A tryptophan sits on one of the strands that form this site, in company with tyrosines, valines and a phenylalanine, while a glutamate on a helix and nearby lysines supply charge. The target is a DUF2187 domain-containing protein from Lactobacillales, possibly just one domain of it, and the binder is a nanobody of 126 residues. Every structure and every change in binding described here is computed by a model, and none is measured.

Target sequence: MEIVDYLAKRVKIVSIENKIWIGRVSDYTTSADNDDEGEYICITPESGKLQGQPVVFYPNEIKKIELI

Starting nanobody: QVQLVESGGGLVQAGDSLRLSCAASGRTSSIKLMAWFRQAPGKEREFVAAINLGGDITYYADSVRGRFTISKDNAKNTVNLRMNSLKSEDTAIYYCAAGERGVPDPDDWGGTVNYWGQGTQVTVSS

A model of the two together, with the target as the first chain:
């Protein structure tokens, strides 16, 4: 999640728990200036129990992220 | 490490509204998610609602969707649960919980959280 702008693009995320999440990126922050929130990426899963429900991933929760 | 203190429980009538609050204190900078669970007599503790503090993203159990609203106050690390249209089956001890991860596991909400409050009783009489 470093230099590639994922906003509005479809991604596959492998979480640190080895769960697969597929969805379109709906929000992205690079870093909070005051560090209160930190950076995160928000996707809307295409399937599963949280389908259609936005989910926030922090950098330390992502093992792998790739455009698809 | 992190202390969670619930307030606002009580005895109400079916159809009433009630607001619970949870204040987090201690080393709260690692908290990414706050949640409410409940445990009715004779039942296992179940997930009620959660909010991801980074994006204000909310989650609800199907049994409370549309009736309960989780929100965070502008005061840091405080969340509320507004419960409308209360039913007798909402009677339970309500627990505040907090997690250091923001990504939920919808098959194991309890495994998503690291800290628990002591609980507050909500009783809904018919």
């Amino acid at each position: 999640m470093e230099i590639v702008d994922y906003l509005a693009k479809r991604v596959k995320i492998v979480s640190i728990e080895n769960k697969i999440w597929i969805g379109r990126v709906s929000d992205y922050t690079t870093s909070a200036d005051n560090d209160d929130e930190g950076e995160y990426i928000c996707i809307t899963p295409e399937s599963g129990k949280l389908q259609g429900q936005p989910v926030v991933f922090y950098p330390n929760e992502i093992k792998k992220i790739e455009l698809i | 490490q992190v202390q969670l203190v619930e307030s606002g429980g009580g005895l109400v009538q079916a159809g009433d509204s009630l607001r619970l609050s949870c204040a987090a204190s201690g080393r709260t900078s690692s908290i990414k998610l706050m949640a409410w669970f409940r445990q009715a007599p004779g039942k296992e503790r179940e997930f009620v609602a959660a909010i991801n503090l980074g994006g204000d993203i909310t989650y609800y159990a199907d049994s409370v969707r549309g009736r309960f609203t989780i929100s965070k106050d502008n005061a840091k690390n405080t969340v509320n649960l507004r419960m409308n249209s209360l039913k007798s089956e909402d009677t339970a001890i309500y627990y505040c919980a907090a997690g250091e991860r923001g990504v939920p596991d919808p098959d194991d909400w309890g495994g998503t959280v690291n800290y628990w409050g002591q609980g507050t009783q909500v009783t809904v009489s018919s």

Numbering runs sequentially along each chain, without an antibody scheme. At the start, the binder's CDR2 lies against target Pro54, Val56 and Tyr58. Its CDR3 sets Val103 against that tryptophan, Trp21, and pairs charged side chains with target Glu17, Lys19 and Lys49. Each candidate is made from, and compared with, the parent sequence, the leading design at that point.

## Candidate 1: positions 31, 52 and 101

With isoleucine 31 to threonine, asparagine 52 to phenylalanine and arginine 101 to leucine, predicted affinity rises. Binder Phe52 gives up the asparagine's hydrogen bond to target Tyr58 but spreads its ring across Tyr40, Val56 and Tyr58. Binder Leu101 trades a salt bridge with target Glu17 for packing against Ile16, Glu17 and Glu61. Position 31 makes no lasting contact either way.

Elsewhere, binder Gly54 and Thr58 lose backbone hydrogen bonds, while Pro104 and Pro106 gain contact with target Val55 and Trp21, respectively. Greater nonpolar burial may explain the gain, though no one mutation can be credited. All three enter the parent sequence.

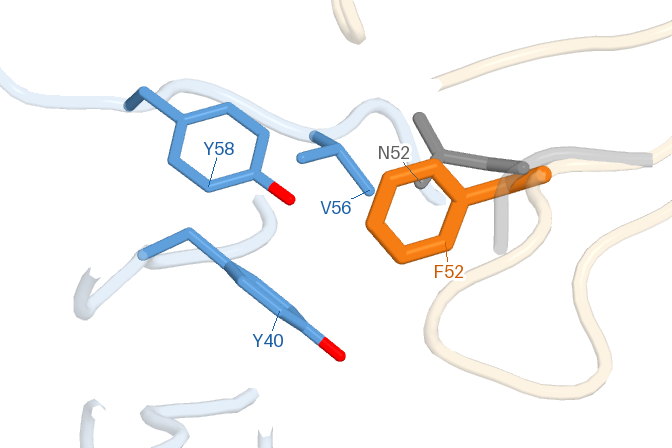
Asparagine 52 to phenylalanine beside target Tyr40, Val56 and Tyr58, with the old side chain gray, the new one orange and target residues blue. Dashes in these pictures mark polar contacts in a single prediction; the text counts only contacts that most of the models share.

## Candidate 2: positions 54, 101 and 105

Glycine 54 to serine, leucine 101 to serine and aspartate 105 to glutamate are together predicted to be very harmful. The model cannot place this binder reliably. Serine would forfeit much of the leucine's packing, and glutamate could disturb the salt bridge to target Lys19, but the cause is unresolved. The mutations are dropped.

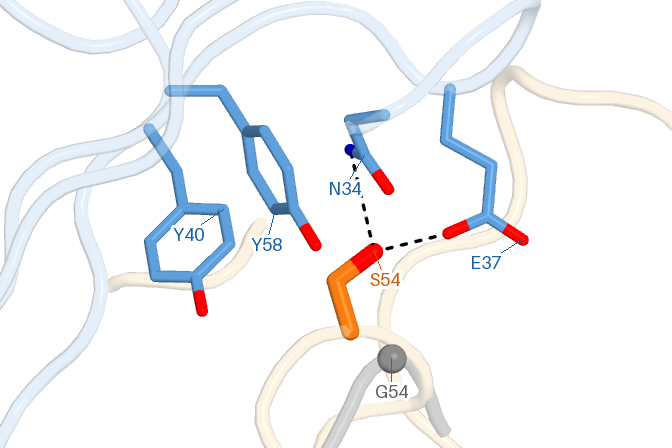
Glycine 54 to serine near target Asn34, Glu37, Tyr40 and Tyr58.

## Candidate 3: position 103

Valine 103 to isoleucine lowers predicted affinity. The parent's valine nestles against target Trp21, Phe57 and Glu61, whereas the isoleucine variant has no dependable binding arrangement. One extra carbon may be too much for this space, and valine stays.

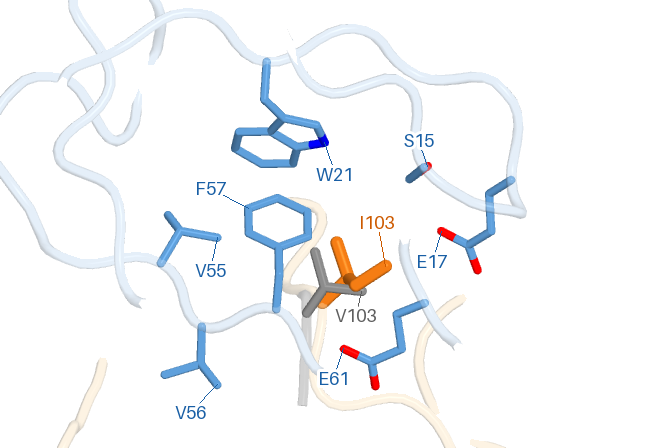
Valine 103 to isoleucine among target Trp21, Val56, Phe57 and Glu61.

## Candidate 4: position 57

Isoleucine 57 to valine makes the nanobody far less likely to bind, by the model. Binder Ile57 rests on target Pro54, and the shorter valine might not reach it, although the variant's placement is too uncertain to tell. Isoleucine is kept.

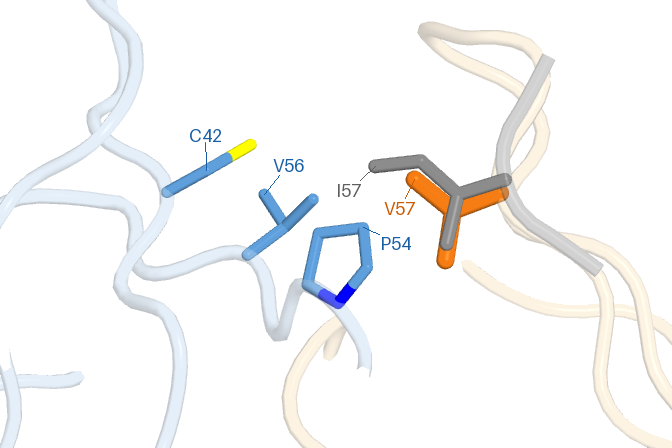
Isoleucine 57 to valine near target Cys42, Pro54 and Val56.

## Candidate 5: position 103

Valine 103 to threonine is predicted to be helpful. Threonine has nearly valine's shape, and it preserves the packing against target Trp21 and Phe57 and the backbone hydrogen bond to Glu61. Its hydroxyl adds hydrogen bonds to Glu61 and the backbone of target Val56. Taken with the isoleucine result, this suggests a tight space with polar partners available. Thr103 joins the parent sequence.

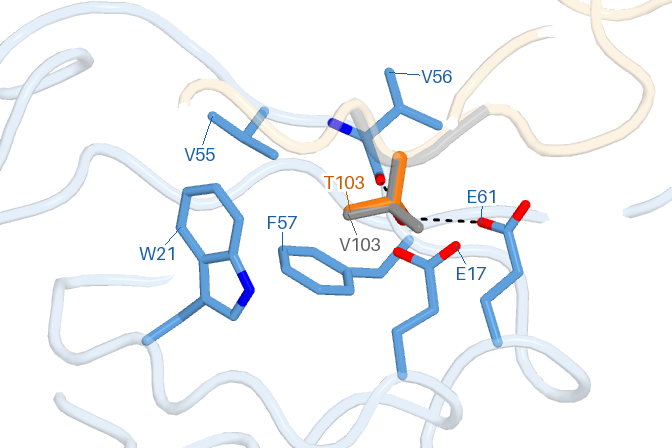
Valine 103 to threonine among target Trp21, Val56, Phe57 and Glu61.

## Candidate 6: positions 101 and 103

Predicted affinity falls steeply with leucine 101 to phenylalanine and threonine 103 to aspartate. Both parent residues touch target Glu61, and the variant finds no convincing position on the target. Aspartate would replace a hydrogen-bond donor with a negative charge beside that glutamate, though the bulkier phenylalanine could also be responsible. Neither is retained.

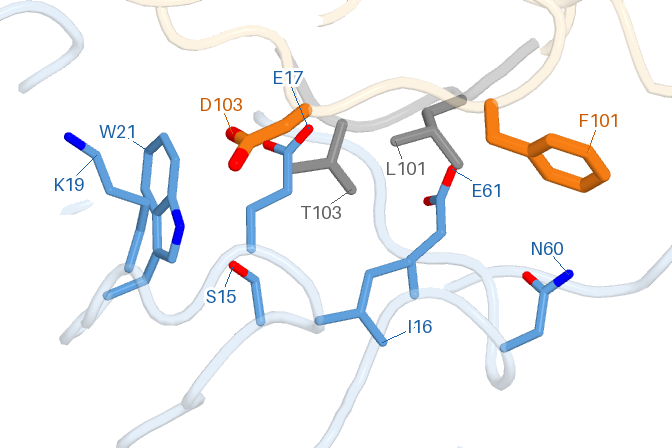
Threonine 103 to aspartate and leucine 101 to phenylalanine, laid onto the parent's pose, near target Ile16, Glu17, Trp21 and Glu61.

## Candidate 7: position 55

For glycine 55 to alanine, predicted affinity is much lower. The glycine has no persistent target contact, and the alanine only grazes target Tyr40, so the contacts do not explain the drop. The parent sequence is unchanged.

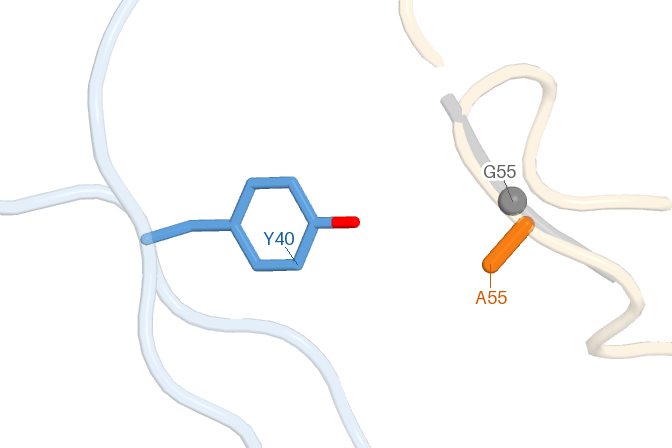
Glycine 55 to alanine beside target Tyr40.

## Candidate 8: position 101

Leucine 101 to phenylalanine, now alone, is predicted to be strongly harmful. The ring keeps the leucine's contact with target Glu61 and also reaches Ile16, so lost contact is not the explanation. A large, rigid ring may simply fit less comfortably here, and it could account for candidate 6 without the aspartate. Leucine remains.

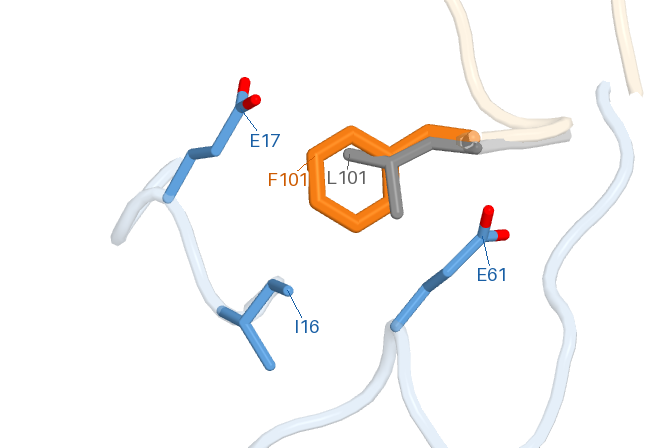
Leucine 101 to phenylalanine near target Ile16, Glu17 and Glu61.

## Candidate 9: position 54

With glycine 54 to proline, the nanobody is more likely to bind, by the model. The glycine brushes target Asn34 and Tyr40, and proline adds only a light touch on Tyr58. In CDR3, binder Pro104 gains contact with target Leu50. Since proline restricts the backbone, the benefit may come from holding CDR2 in a suitable shape. It is carried forward.

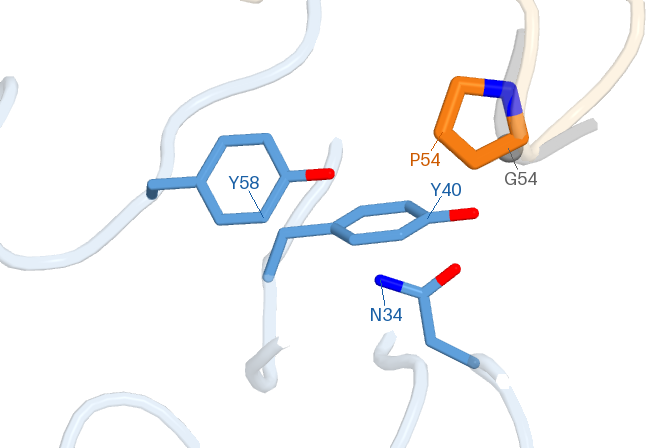
Glycine 54 to proline near target Asn34, Tyr40 and Tyr58.

## Candidate 10: position 52

Phenylalanine 52 to valine brings a large fall in predicted affinity. Valine still meets target Val56 but no longer reaches Tyr40 or Tyr58, and binder Pro104 loses target Leu50 and Val55. New contacts, including a salt bridge from binder Lys32 to target Glu37, do not compensate. The patch appears to need a broader side chain, and Phe52 stays.

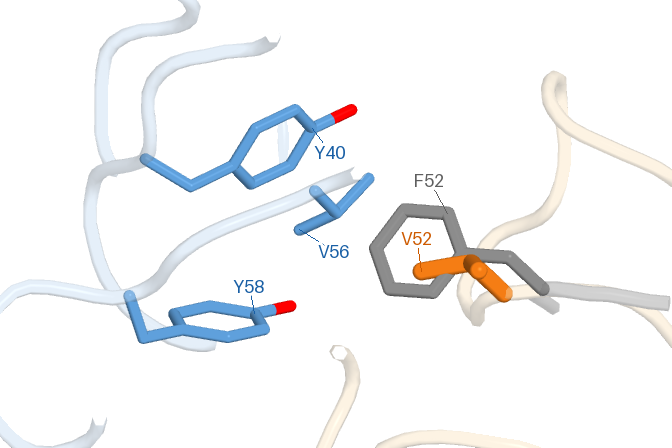
Phenylalanine 52 to valine beside target Tyr40, Val56 and Tyr58.

## Candidate 11: positions 102 and 104

Glycine 102 to alanine with proline 104 to threonine leaves predicted affinity far lower. Binder Ala102 keeps the backbone hydrogen bond to target Glu61 and adds contact with Val56 and Tyr58. Binder Thr104, however, only skims target Trp21 and Leu50, where proline sits firmly against Leu50 and Val55. Binder Ile57 and Pro106 also lose packing. Either mutation could be unsettling the loop, and both are discarded.

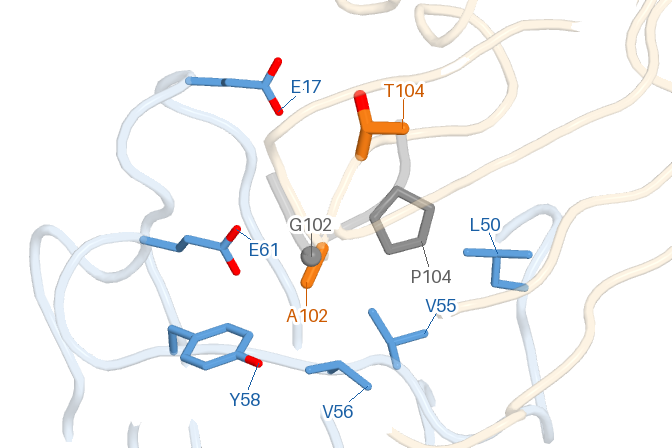
Glycine 102 to alanine and proline 104 to threonine near target Leu50, Val55, Val56, Tyr58 and Glu61.

## Candidate 12: positions 103, 105 and 107

Threonine 103 to isoleucine, aspartate 105 to glutamate and aspartate 107 to phenylalanine make binding much less likely, by the model. No trustworthy complex emerges. Isoleucine removes the hydroxyl that bonds to target Val56 and Glu61, glutamate lengthens the partner of target Lys19, and phenylalanine cannot form the aspartate's salt bridges to Lys19 and Lys49. Their shares cannot be separated, and none is kept.

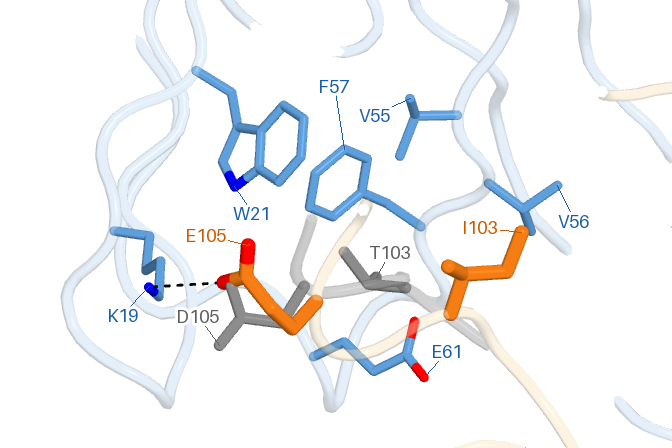
Threonine 103 to isoleucine and aspartate 105 to glutamate near target Lys19, Trp21, Phe57 and Glu61.

## Candidate 13: positions 52 and 101

Combining phenylalanine 52 to lysine with leucine 101 to isoleucine is predicted to be very harmful. Binder Lys52 forms a salt bridge with target Glu61 but leaves Tyr40, and Ile101 touches target Glu17 instead of Glu61. The whole binder shifts: its Pro54 gains contacts with target Glu37 and Tyr58, while its Lys32, Ile57 and Tyr59 lose packing. The new charge pair apparently cannot offset this rearrangement, so the parent sequence stands.

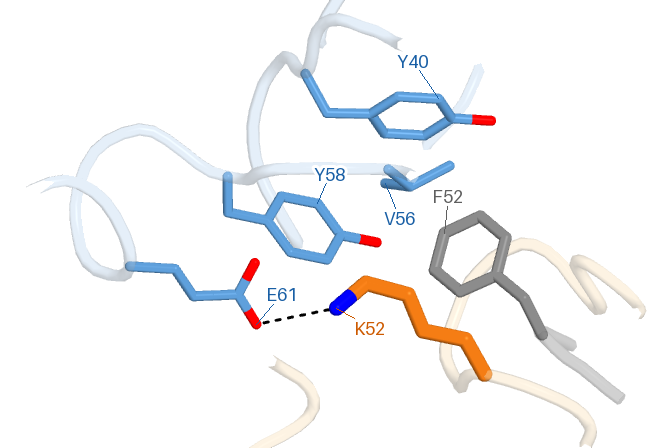
Phenylalanine 52 to lysine near target Tyr40, Val56, Tyr58 and Glu61.

## Candidate 14: positions 52 and 54

Predicted affinity falls sharply with phenylalanine 52 to histidine and proline 54 to glycine. Histidine reaches the same target Tyr40, Val56 and Tyr58, though with a smaller, more polar ring. Glycine undoes candidate 9, and the contact between binder Pro104 and target Leu50 disappears with it. That reversal probably contributes, leaving histidine's own cost unclear. Both mutations are set aside.

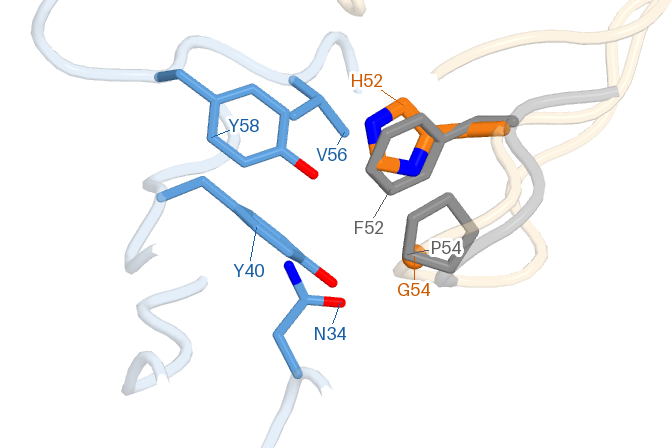
Phenylalanine 52 to histidine and proline 54 to glycine near target Asn34, Tyr40, Val56 and Tyr58.

## Candidate 15: positions 29 and 102

Serine 29 to histidine plus glycine 102 to asparagine gives a much lower predicted affinity. In the parent, binder Ser29 touches target Glu37 and the Gly102 backbone bonds to target Glu61. Larger side chains could crowd either spot, but the model settles on no clear placement that would show which. Neither goes forward.

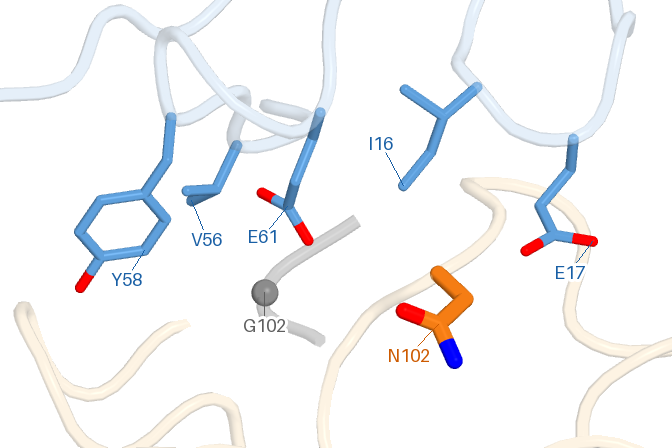
Glycine 102 to asparagine, laid onto the parent's pose, near target Val56, Tyr58 and Glu61.

## Candidate 16: positions 33 and 55

With leucine 33 to isoleucine and glycine 55 to alanine, predicted affinity is higher. Binder position 33 makes no regular target contact, and position 55 just brushes target Tyr40 before and after. Binder Leu101 regains target Ile16, while Asp105 loses its packing against target Lys19 but keeps the salt bridge.

These small changes do not explain the gain. The same alanine is predicted to be very harmful in candidate 7, so its effect may depend on binder Ile33 or the adjacent Pro54, both absent there. The pair enters the parent sequence.

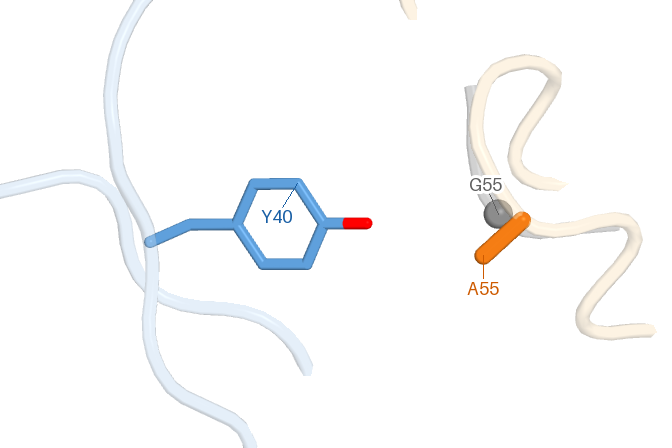
Glycine 55 to alanine beside target Tyr40.

## Candidate 17: positions 100, 108 and 110

Glutamate 100 to leucine, aspartate 108 to asparagine and glycine 110 to serine are together predicted to be harmless. None of these CDR3 positions engages the target consistently, before or after, which fits the neutral result. Binder Asp105 recovers its packing against target Lys19, but with no clear gain the parent sequence is kept.

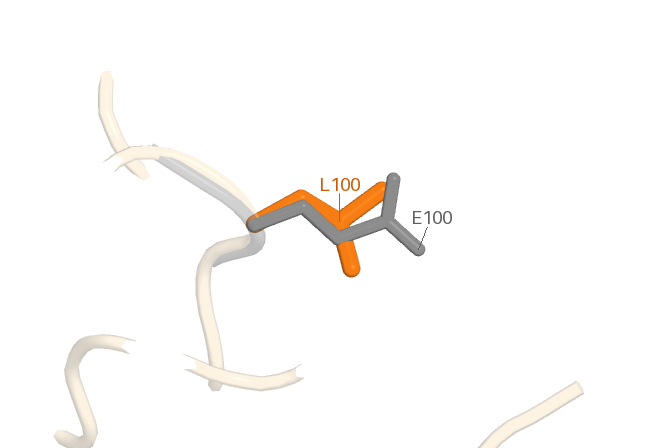
Glutamate 100 to leucine, with no target residue close enough to be drawn.

## Candidate 18: positions 56, 108 and 110

Aspartate 56 to glycine, aspartate 108 to asparagine and glycine 110 to serine leave predicted affinity about the same. Binder position 56, like the other two, has no stable target contact in either form. These mutations are not adopted.

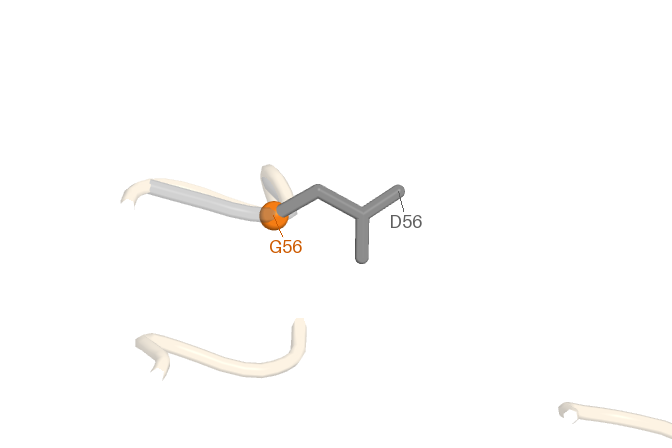
Aspartate 56 to glycine, with no target residue near enough to be drawn.

## The resulting design

Candidate 16 is the best overall, with a confidently modelled interface and a predicted affinity far higher than at the start. It carries Thr31, Ile33, Phe52, Pro54, Ala55, Leu101 and Thr103.

Final nanobody: QVQLVESGGGLVQAGDSLRLSCAASGRTSSTKIMAWFRQAPGKEREFVAAIFLPADITYYADSVRGRFTISKDNAKNTVNLRMNSLKSEDTAIYYCAAGELGTPDPDDWGGTVNYWGQGTQVTVSS

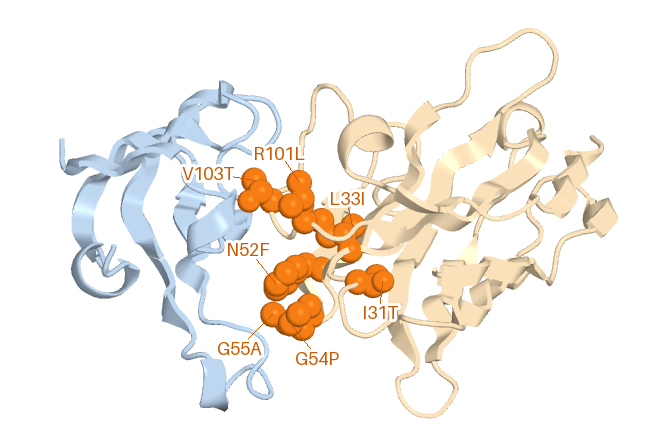
The final complex, with the target pale blue, the binder pale orange and side chains that differ from the start as orange spheres.

## What this target wants

In CDR2, the predictions favor a broad aromatic side chain at binder position 52, covering target Tyr40, Val56 and Tyr58, and proline at binder position 54. Binder Ile57 and Tyr59 extend the interface to target Pro54 and Leu50, while Lys32 of CDR1 leans on target Tyr58.

In CDR3, they favor leucine at 101, against target Ile16 and Glu61, and a compact hydrogen-bonding threonine at 103, which touches target Phe57 and bonds to Val56 and Glu61. Binder Gly102 also holds that glutamate through its backbone. Binder Pro104 and Pro106 cover target Trp21, Leu50 and Val55, and Asp105 and Asp107 supply negative charge for target Lys19 and Lys49. The case for keeping 102, 104, 105 and 107 rests on contacts and combined mutations, and 106 is untested.

The predictions argue against shrinking binder positions 52 or 57 to valine, enlarging 101 to phenylalanine, or placing isoleucine at 103. Alanine at 55 is favored only in the design that also has Ile33 and Pro54. Binder positions 56, 100, 108 and 110 tolerate the changes tried, with no predicted benefit.